Editing a nanobody against a family 25 glycoside hydrolase

The target is a glycoside hydrolase family 25 protein from Bacillales, and the sequence shown may be a single domain of it. The binder is a nanobody (VHH), modelled on a site where the target's strands, loops and helices meet.

Target sequence: MQSRSESDVKGIDVSHWEGKIDWEKVKLEGFQFAYVKASESTSTKDPNFSRNVNGAKAAGLLVGAYHFARPDKNKASDEAEHFVSFLTQYPTDLLPVLDLEEPEDPKKISVTALVQWVQSFINVVKGKTGRDVMLYTGS

Starting binder sequence: QVQLVESGGGLVQAGDSLRLSCAASGRTDTIVKMGWFRQAPGKERERVASIINSTGKTDYADSVKGRFTISRDNAKRTLYLQMNTLKPEDTAVYYCAALDEAARLYWGQGTQVTVSS

Predicted complex (target, then binder):
Amino acid sequence: MQSRSESDVKGIDVSHWEGKIDWEKVKLEGFQFAYVKASESTSTKDPNFSRNVNGAKAAGLLVGAYHFARPDKNKASDEAEHFVSFLTQYPTDLLPVLDLEEPEDPKKISVTALVQWVQSFINVVKGKTGRDVMLYTGS
Amino acid sequence: QVQLVESGGGLVQAGDSLRLSCAASGRTDTIVKMGWFRQAPGKERERVASIINSTGKTDYADSVKGRFTISRDNAKRTLYLQMNTLKPEDTAVYYCAALDEAARLYWGQGTQVTVSS
Repeated sequence: MQSRSESDVKGIDVSHWEGKIDWEKVKLEGFQFAYVKASESTSTKDPNFSRNVNGAKAAGLLVGAYHFARPDKNKASDEAEHFVSFLTQYPTDLLPVLDLEEPEDPKKISVTALVQWVQSFINVVKGKTGRDVMLYTGS
Repeated sequence: QVQLVESGGGLVQAGDSLRLSCAASGRTDTIVKMGWFRQAPGKERERVASIINSTGKTDYADSVKGRFTISRDNAKRTLYLQMNTLKPEDTAVYYCAALDEAARLYWGQGTQVTVSS
């Protein structure tokens, strides 16, 4: 027997673009979890990551981290290792997410290469943290 | 992948205590938060209490604070709700719920608690 889902565990996604967040208001509006941007590419850090993780946890939300992929620019392993450094430093309860949206230059990477890139990323994160990765593609 | 079964409901008098149990089976290693909800006839289901597995942090509805205690026995994969100083307004079907690491929600079948005056 499969689980039954009622309406609705609400979540939000946040990064530095949201600025300072009133986490008490987010909780009062019924949100139960937050996905917080950790990293992008090989070296980009979201400057609000620590504040957003700590703020969401203090308000009683479950937290997950996400990484914004640049598969047209970098090796999967380099991006995965960058993301893993955040996952190990800031443990979270929800599965890590790979945010794979439209690449800056879609002609630089074939569909086959993109699939291999994603699999390589997931394998590195799994190998280093033991955690599966959820894929987010936007639409 | 996760099954939840509640037990321990029944008919009691106002002022009595009752302990509900929720046995979890299946992929319980993926569960990150558990809780109790209740629904009285003609009313919406409401949150009663919750516990985050990683920290043990608990949260309670105002109507039950100081009277109800949520707890977990990891070895038995069992969630408990100790309900003290029961009131007629606590009469409801009580549901166990679990949230996994992918934010998927699982429910038990419910157990009836009836508190007579």

Residues are numbered sequentially along each chain, not by an antibody scheme. At the start, the binder's CDR1 rests against target L62 and D93, and CDR2 hydrogen-bonds to that same aspartate. CDR3 lies across target S3, V9, F33 and L62 and pairs its backbone with that of target L95.

All structures and binding changes here are computed predictions, and none has been checked by measurement. Each candidate is made from the running best, initially the starting design, and compared with it.

1. Q: Does the V32F candidate gain or lose affinity for the target? A: It is predicted to lose a great deal, and the edit is dropped. Binder V32, in CDR1, nestles against target L62 and D93. With phenylalanine there, the binder cannot be placed reliably, so there are no new contacts to inspect. The ring may simply be too large for the space.

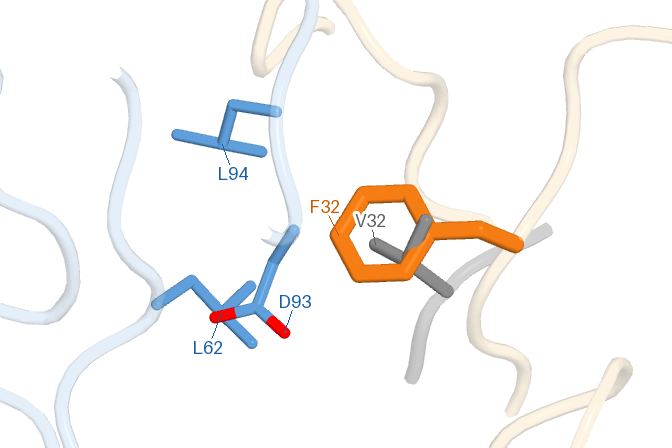
Binder edit V32F is shown with target L62, D93 and L94, with the old side chain gray, the new one orange and the target's residues blue. Only one of the repeated predictions is pictured each time, with dashes for its possible hydrogen bonds; the description keeps to bonds found in a majority of the models.

2. Q: Is A103I predicted to improve on the running best? A: Yes, by a wide margin, and it is carried forward. In CDR3, binder A103 touches only target F33, whereas isoleucine also reaches V9 and L94. The larger branched side chain probably fills a hydrophobic patch that alanine leaves mostly uncovered. Elsewhere, binder K33 gains a hydrogen bond to target Q32, and binder I52 meets target G60.

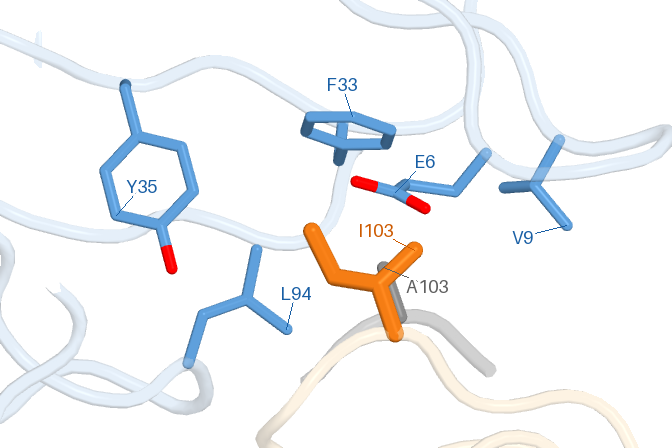
Binder edit A103I is shown with target E6, V9, F33, Y35 and L94.

3. Q: Do L99I and L105R together push affinity up or down? A: Up, in the prediction, and both edits join the running best. Binder position 99, in CDR3, keeps its contact with target V9 but gives up L62. Binder L105 only grazes target V9, while arginine lies against V9 and D8 and forms a salt bridge with the aspartate. The charge pair is a tempting explanation, but this candidate cannot separate the edits.

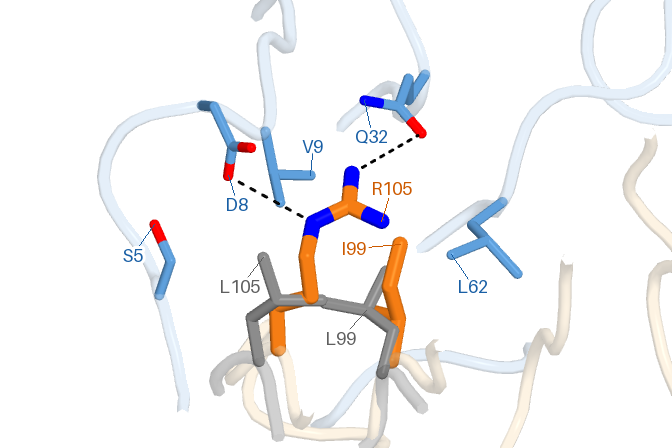
Binder edits L99I and L105R are shown with target S5, D8, V9, Q32 and L62.

4. Q: If you try K57Y in the binder, what outcome do you anticipate? A: An improvement is predicted, and the edit is kept. The CDR2 lysine rests on target A59 and G60 and hydrogen-bonds to the backbone of A58. Tyrosine covers the same residues and bonds to the backbone of A59 instead, while binder R105 slips away from target V9. A flat ring plausibly suits these small target residues, which leave their backbone accessible.

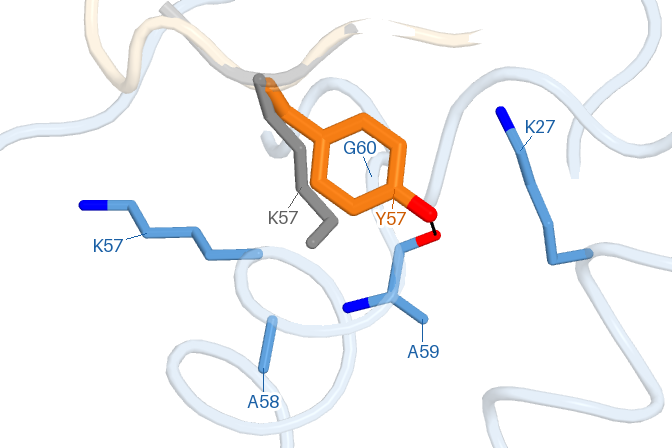
Binder edit K57Y is shown with the target's own K27, K57, A58, A59 and G60.

5. Q: Is the effect of V32A on affinity positive, negative or null? A: About null, as computed, so valine stays. Alanine keeps the contact with target L62 and loses the one with D93. Taken with V32F, this suggests that the position tolerates a smaller side chain much more readily than a bulky one.

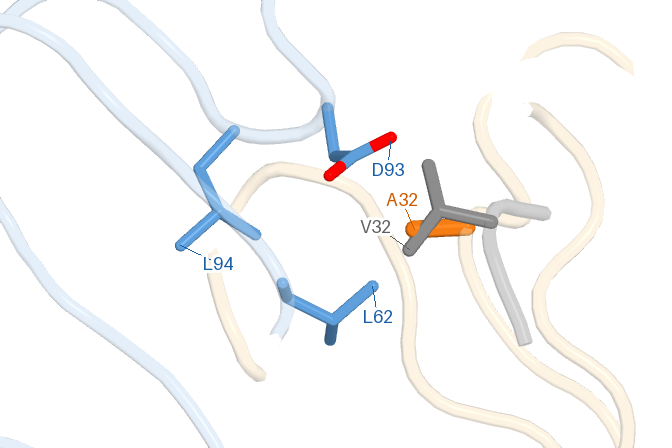
Binder edit V32A is shown with target L62, D93 and L94.

6. Q: Does the binder gain or lose affinity with I52R? A: It loses heavily in the prediction, and the edit is discarded. Binder I52, in CDR2, lies over target G60, L61 and L62. Arginine still touches G60 and L62, and adds hydrogen bonds to the backbone of target K57 and L61 and a salt bridge with D93. Binder I103 also reaches target Y35, and binder K33 moves away from the like charge of target K27. However, binder Y57 loses its hold on target A59. The new polar contacts may not repay that disruption and the cost of burying a charge.

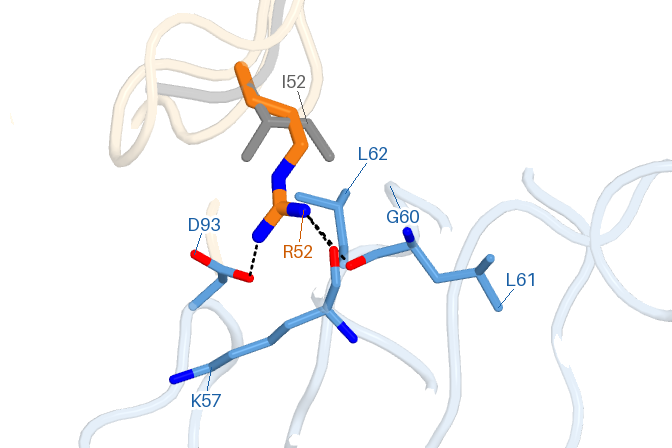
Binder edit I52R is shown with target K57, G60, L61, L62 and D93.

7. Q: Is the K33I candidate expected to be better than the running best? A: No, it is a step backward, and lysine stays. Binder K33, in CDR1, touches target L62 and hydrogen-bonds to Q32, although it sits near the positive charge of target K27. Isoleucine removes that repulsion but keeps only the L62 contact. Binder I52 also parts from target L61, and binder R105 loses its salt bridge with target D8. The lysine's hydrogen bond may be worth more than its awkward charge costs.

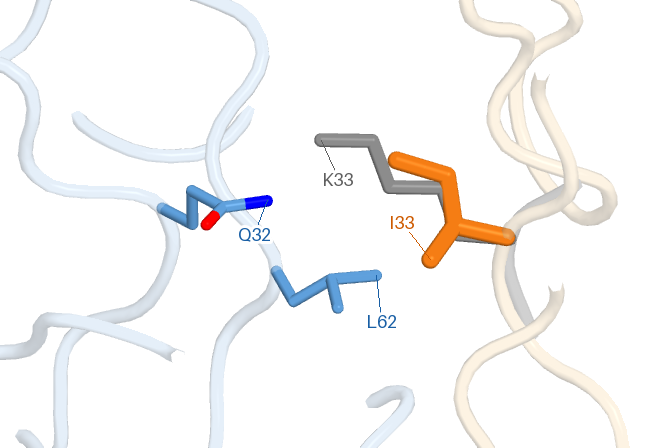
Binder edit K33I is shown with target Q32 and L62.

8. Q: Which way do S54T and Y57R together move affinity, up or down? A: Down, as modelled, so neither CDR2 edit is kept. Threonine preserves the serine's hydrogen bond to target D93. Arginine, like tyrosine, covers target A59 and G60, and it bonds to the backbone of A58 as well as A59. Binder R105 regains target V9, while binder I52 loses target L61. These contacts do not clearly explain the decline, and neither edit can be blamed alone.

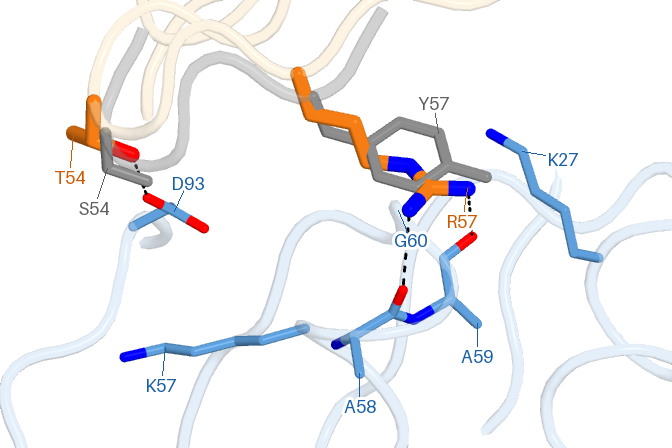
Binder edits S54T and Y57R are shown with target K27, K57, A58, A59, G60 and D93.

9. Q: What do you expect for binding if I52F is combined with Y57R? A: A steep decline is predicted, and the running best stands. Phenylalanine touches target G60 and L62 but misses L61. Arginine stays on target G60, trades its A59 contacts for a hydrogen bond to the backbone of A58, and approaches the like charge of target K27. A backbone hydrogen bond also appears between binder W107 and target R4. Poor ring fit and repulsion may both contribute, though their shares are unknown.

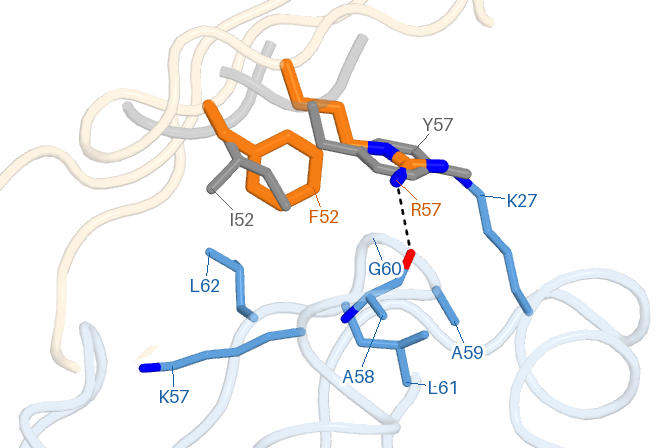
Binder edits I52F and Y57R are shown with target K27, K57, A58, A59, G60, L61 and L62.

10. Q: Is affinity gained or lost with R105L? A: Neither; predicted affinity is about the same, and arginine stays. Restoring leucine removes the salt bridge with target D8 and leaves only glancing contact with target S7 and V9. The bridge therefore seems dispensable in this running best, which cautions against crediting it for the gain in candidate 3.

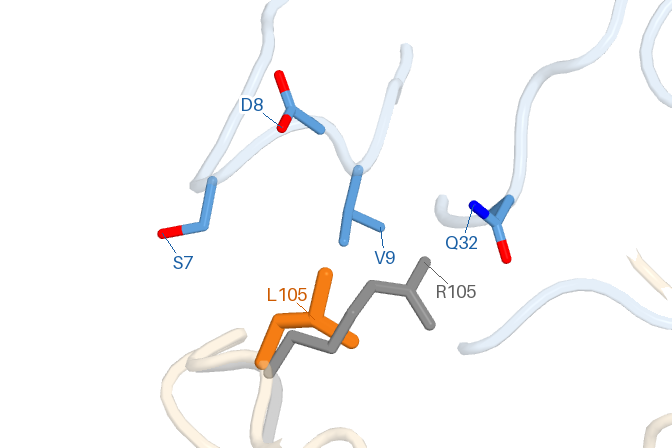
Binder edit R105L is shown with target S7, D8, V9 and Q32.

11. Q: Are D59W and E101V together predicted to improve on the running best? A: No, they set it back, and both are dropped. Binder D59, in CDR2, forms a salt bridge with target K27, whereas tryptophan finds no lasting contact. In CDR3, valine keeps E101's backbone pairing and packing with target L95 but cannot replace its salt bridge with R131. Meanwhile, target K27 gains a hydrogen bond with binder Y57 and is no longer near binder K33. Losing either charge pair could explain the result.

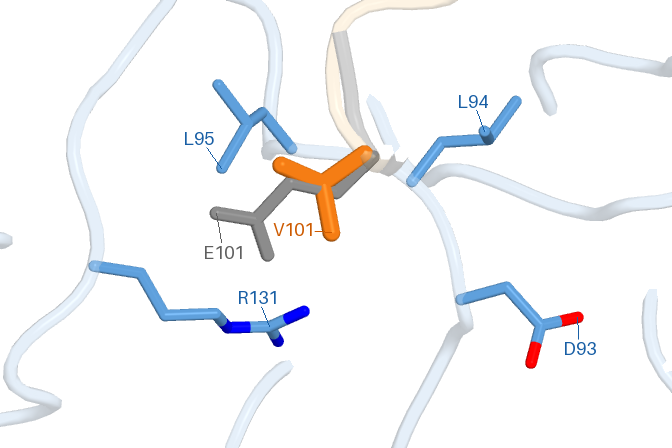
Binder edit E101V is shown with target D93, L94, L95 and R131.

12. Q: Does D100N push affinity up or down? A: Neither direction, it seems from the prediction, and aspartate stays. This CDR3 residue only brushes target L94, whether as the acid or as the neutral amide. Its charge appears to matter little to the interface.

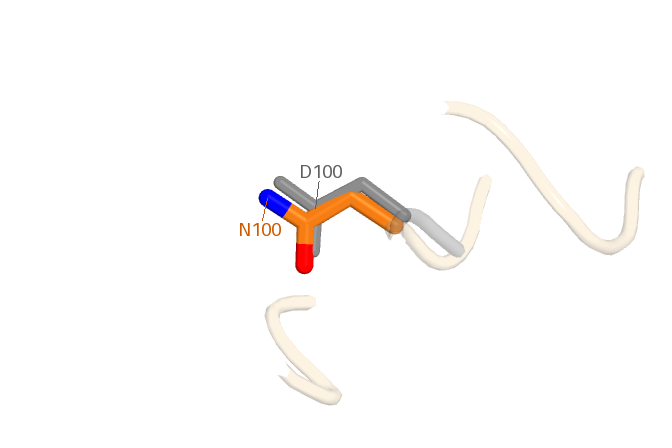
Binder edit D100N is shown with no target residue close enough to be drawn.

13. Q: If you make the D59N edit, what should happen to binding? A: The prediction is a decline, so aspartate is retained. Asparagine has nearly the same shape but no charge, and the salt bridge with target K27 fades to a faint contact. This single edit points to the negative charge as the useful feature, which also fits candidate 11.

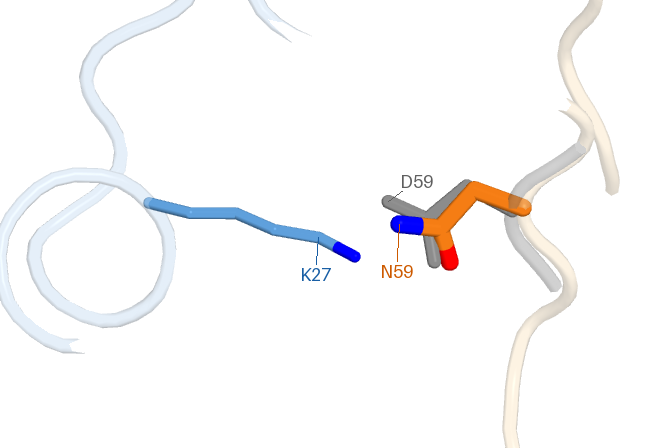
Binder edit D59N is shown with target K27.

14. Q: Does I103V have a positive, negative or null effect on affinity? A: The computed effect is roughly null, and isoleucine remains. Valine no longer reaches target E6 but still meets V9, F33 and L94, while binder R105 regains contact with target V9. Covering this hydrophobic patch seems to be what counts, and valine manages it where alanine does not.

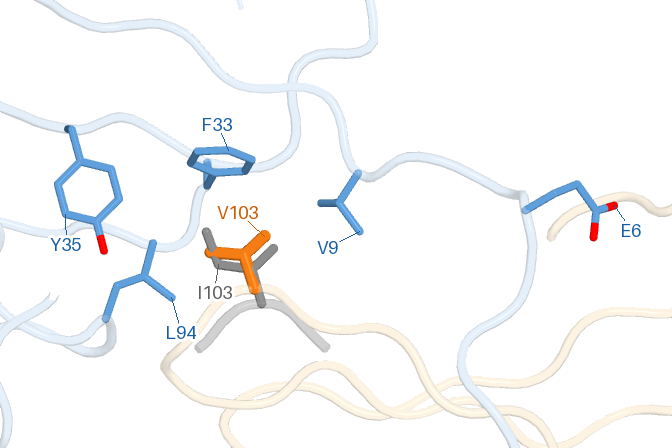
Binder edit I103V is shown with target E6, V9, F33, Y35 and L94.

15. Q: Does the I99L candidate gain or lose affinity? A: Neither; modelled affinity is essentially unchanged, and isoleucine stays. Both isomers lean on target V9. Each edit of candidate 3 has now been undone separately without a clear cost, so their joint gain cannot be assigned to either one.

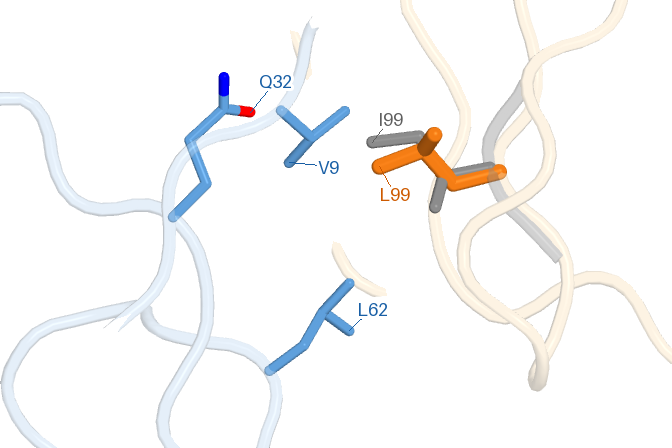
Binder edit I99L is shown with target V9, Q32 and L62.

16. Q: Is Y57P predicted to be an improvement on the running best? A: No, it is a large step backward, and tyrosine stays. Proline makes no stable contact with the target, giving up the cover over A59 and G60 and the hydrogen bond to the backbone of A59. Binder I52 also loses target L61. Proline lacks the tyrosine's reach, and its constrained backbone may distort CDR2.

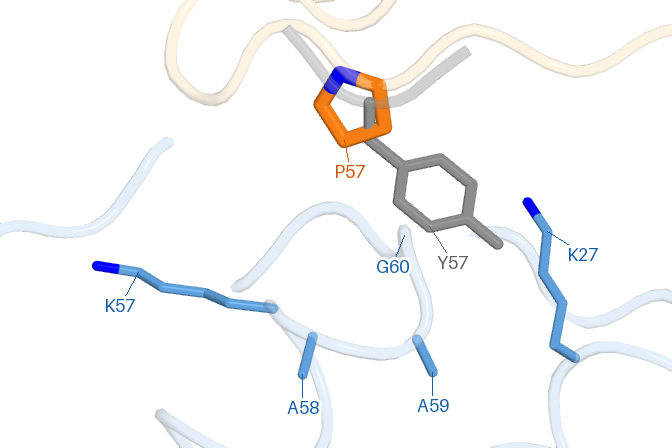
Binder edit Y57P is shown with target K27, K57, A58, A59 and G60.

The best design overall is candidate 4, which carries K57Y, L99I, A103I and L105R. It is predicted to bind far better than the starting design, and its interface is modelled with confidence.

Final binder sequence: QVQLVESGGGLVQAGDSLRLSCAASGRTDTIVKMGWFRQAPGKERERVASIINSTGYTDYADSVKGRFTISRDNAKRTLYLQMNTLKPEDTAVYYCAAIDEAIRRYWGQGTQVTVSS

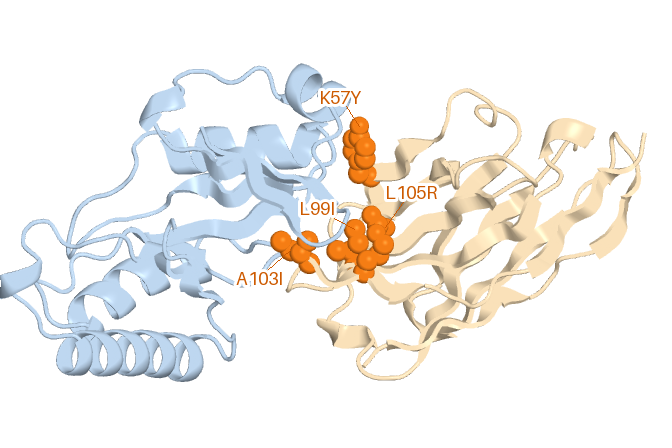
The whole final complex is shown with the target pale blue, the binder pale orange and the side chains that differ from the start as orange spheres.

Against this target, the predictions favor a branched hydrophobic side chain at binder position 103, either isoleucine or valine, to cover target V9, F33 and L94. In CDR2, they favor isoleucine at 52 over target G60 to L62, tyrosine at 57 against target A59 and G60, and a negative charge at 59 facing target K27. In CDR1, they prefer lysine to isoleucine at 33, probably for its hydrogen bond to target Q32. Binder S54 bonds to target D93, and binder E101 to target L95 and R131, though neither position is tested alone.

The predictions leave some freedom in the binder, taking one edit at a time: valine or alanine at 32, isoleucine or leucine at 99, aspartate or asparagine at 100, and arginine or leucine at 105. They disfavor a bulky ring at 32, arginine at 52, proline at 57 and loss of the charge at 59, as well as arginine at 57 combined with either S54T or I52F. Extra hydrogen bonds and salt bridges do not by themselves improve predicted binding, particularly when they displace a close existing fit.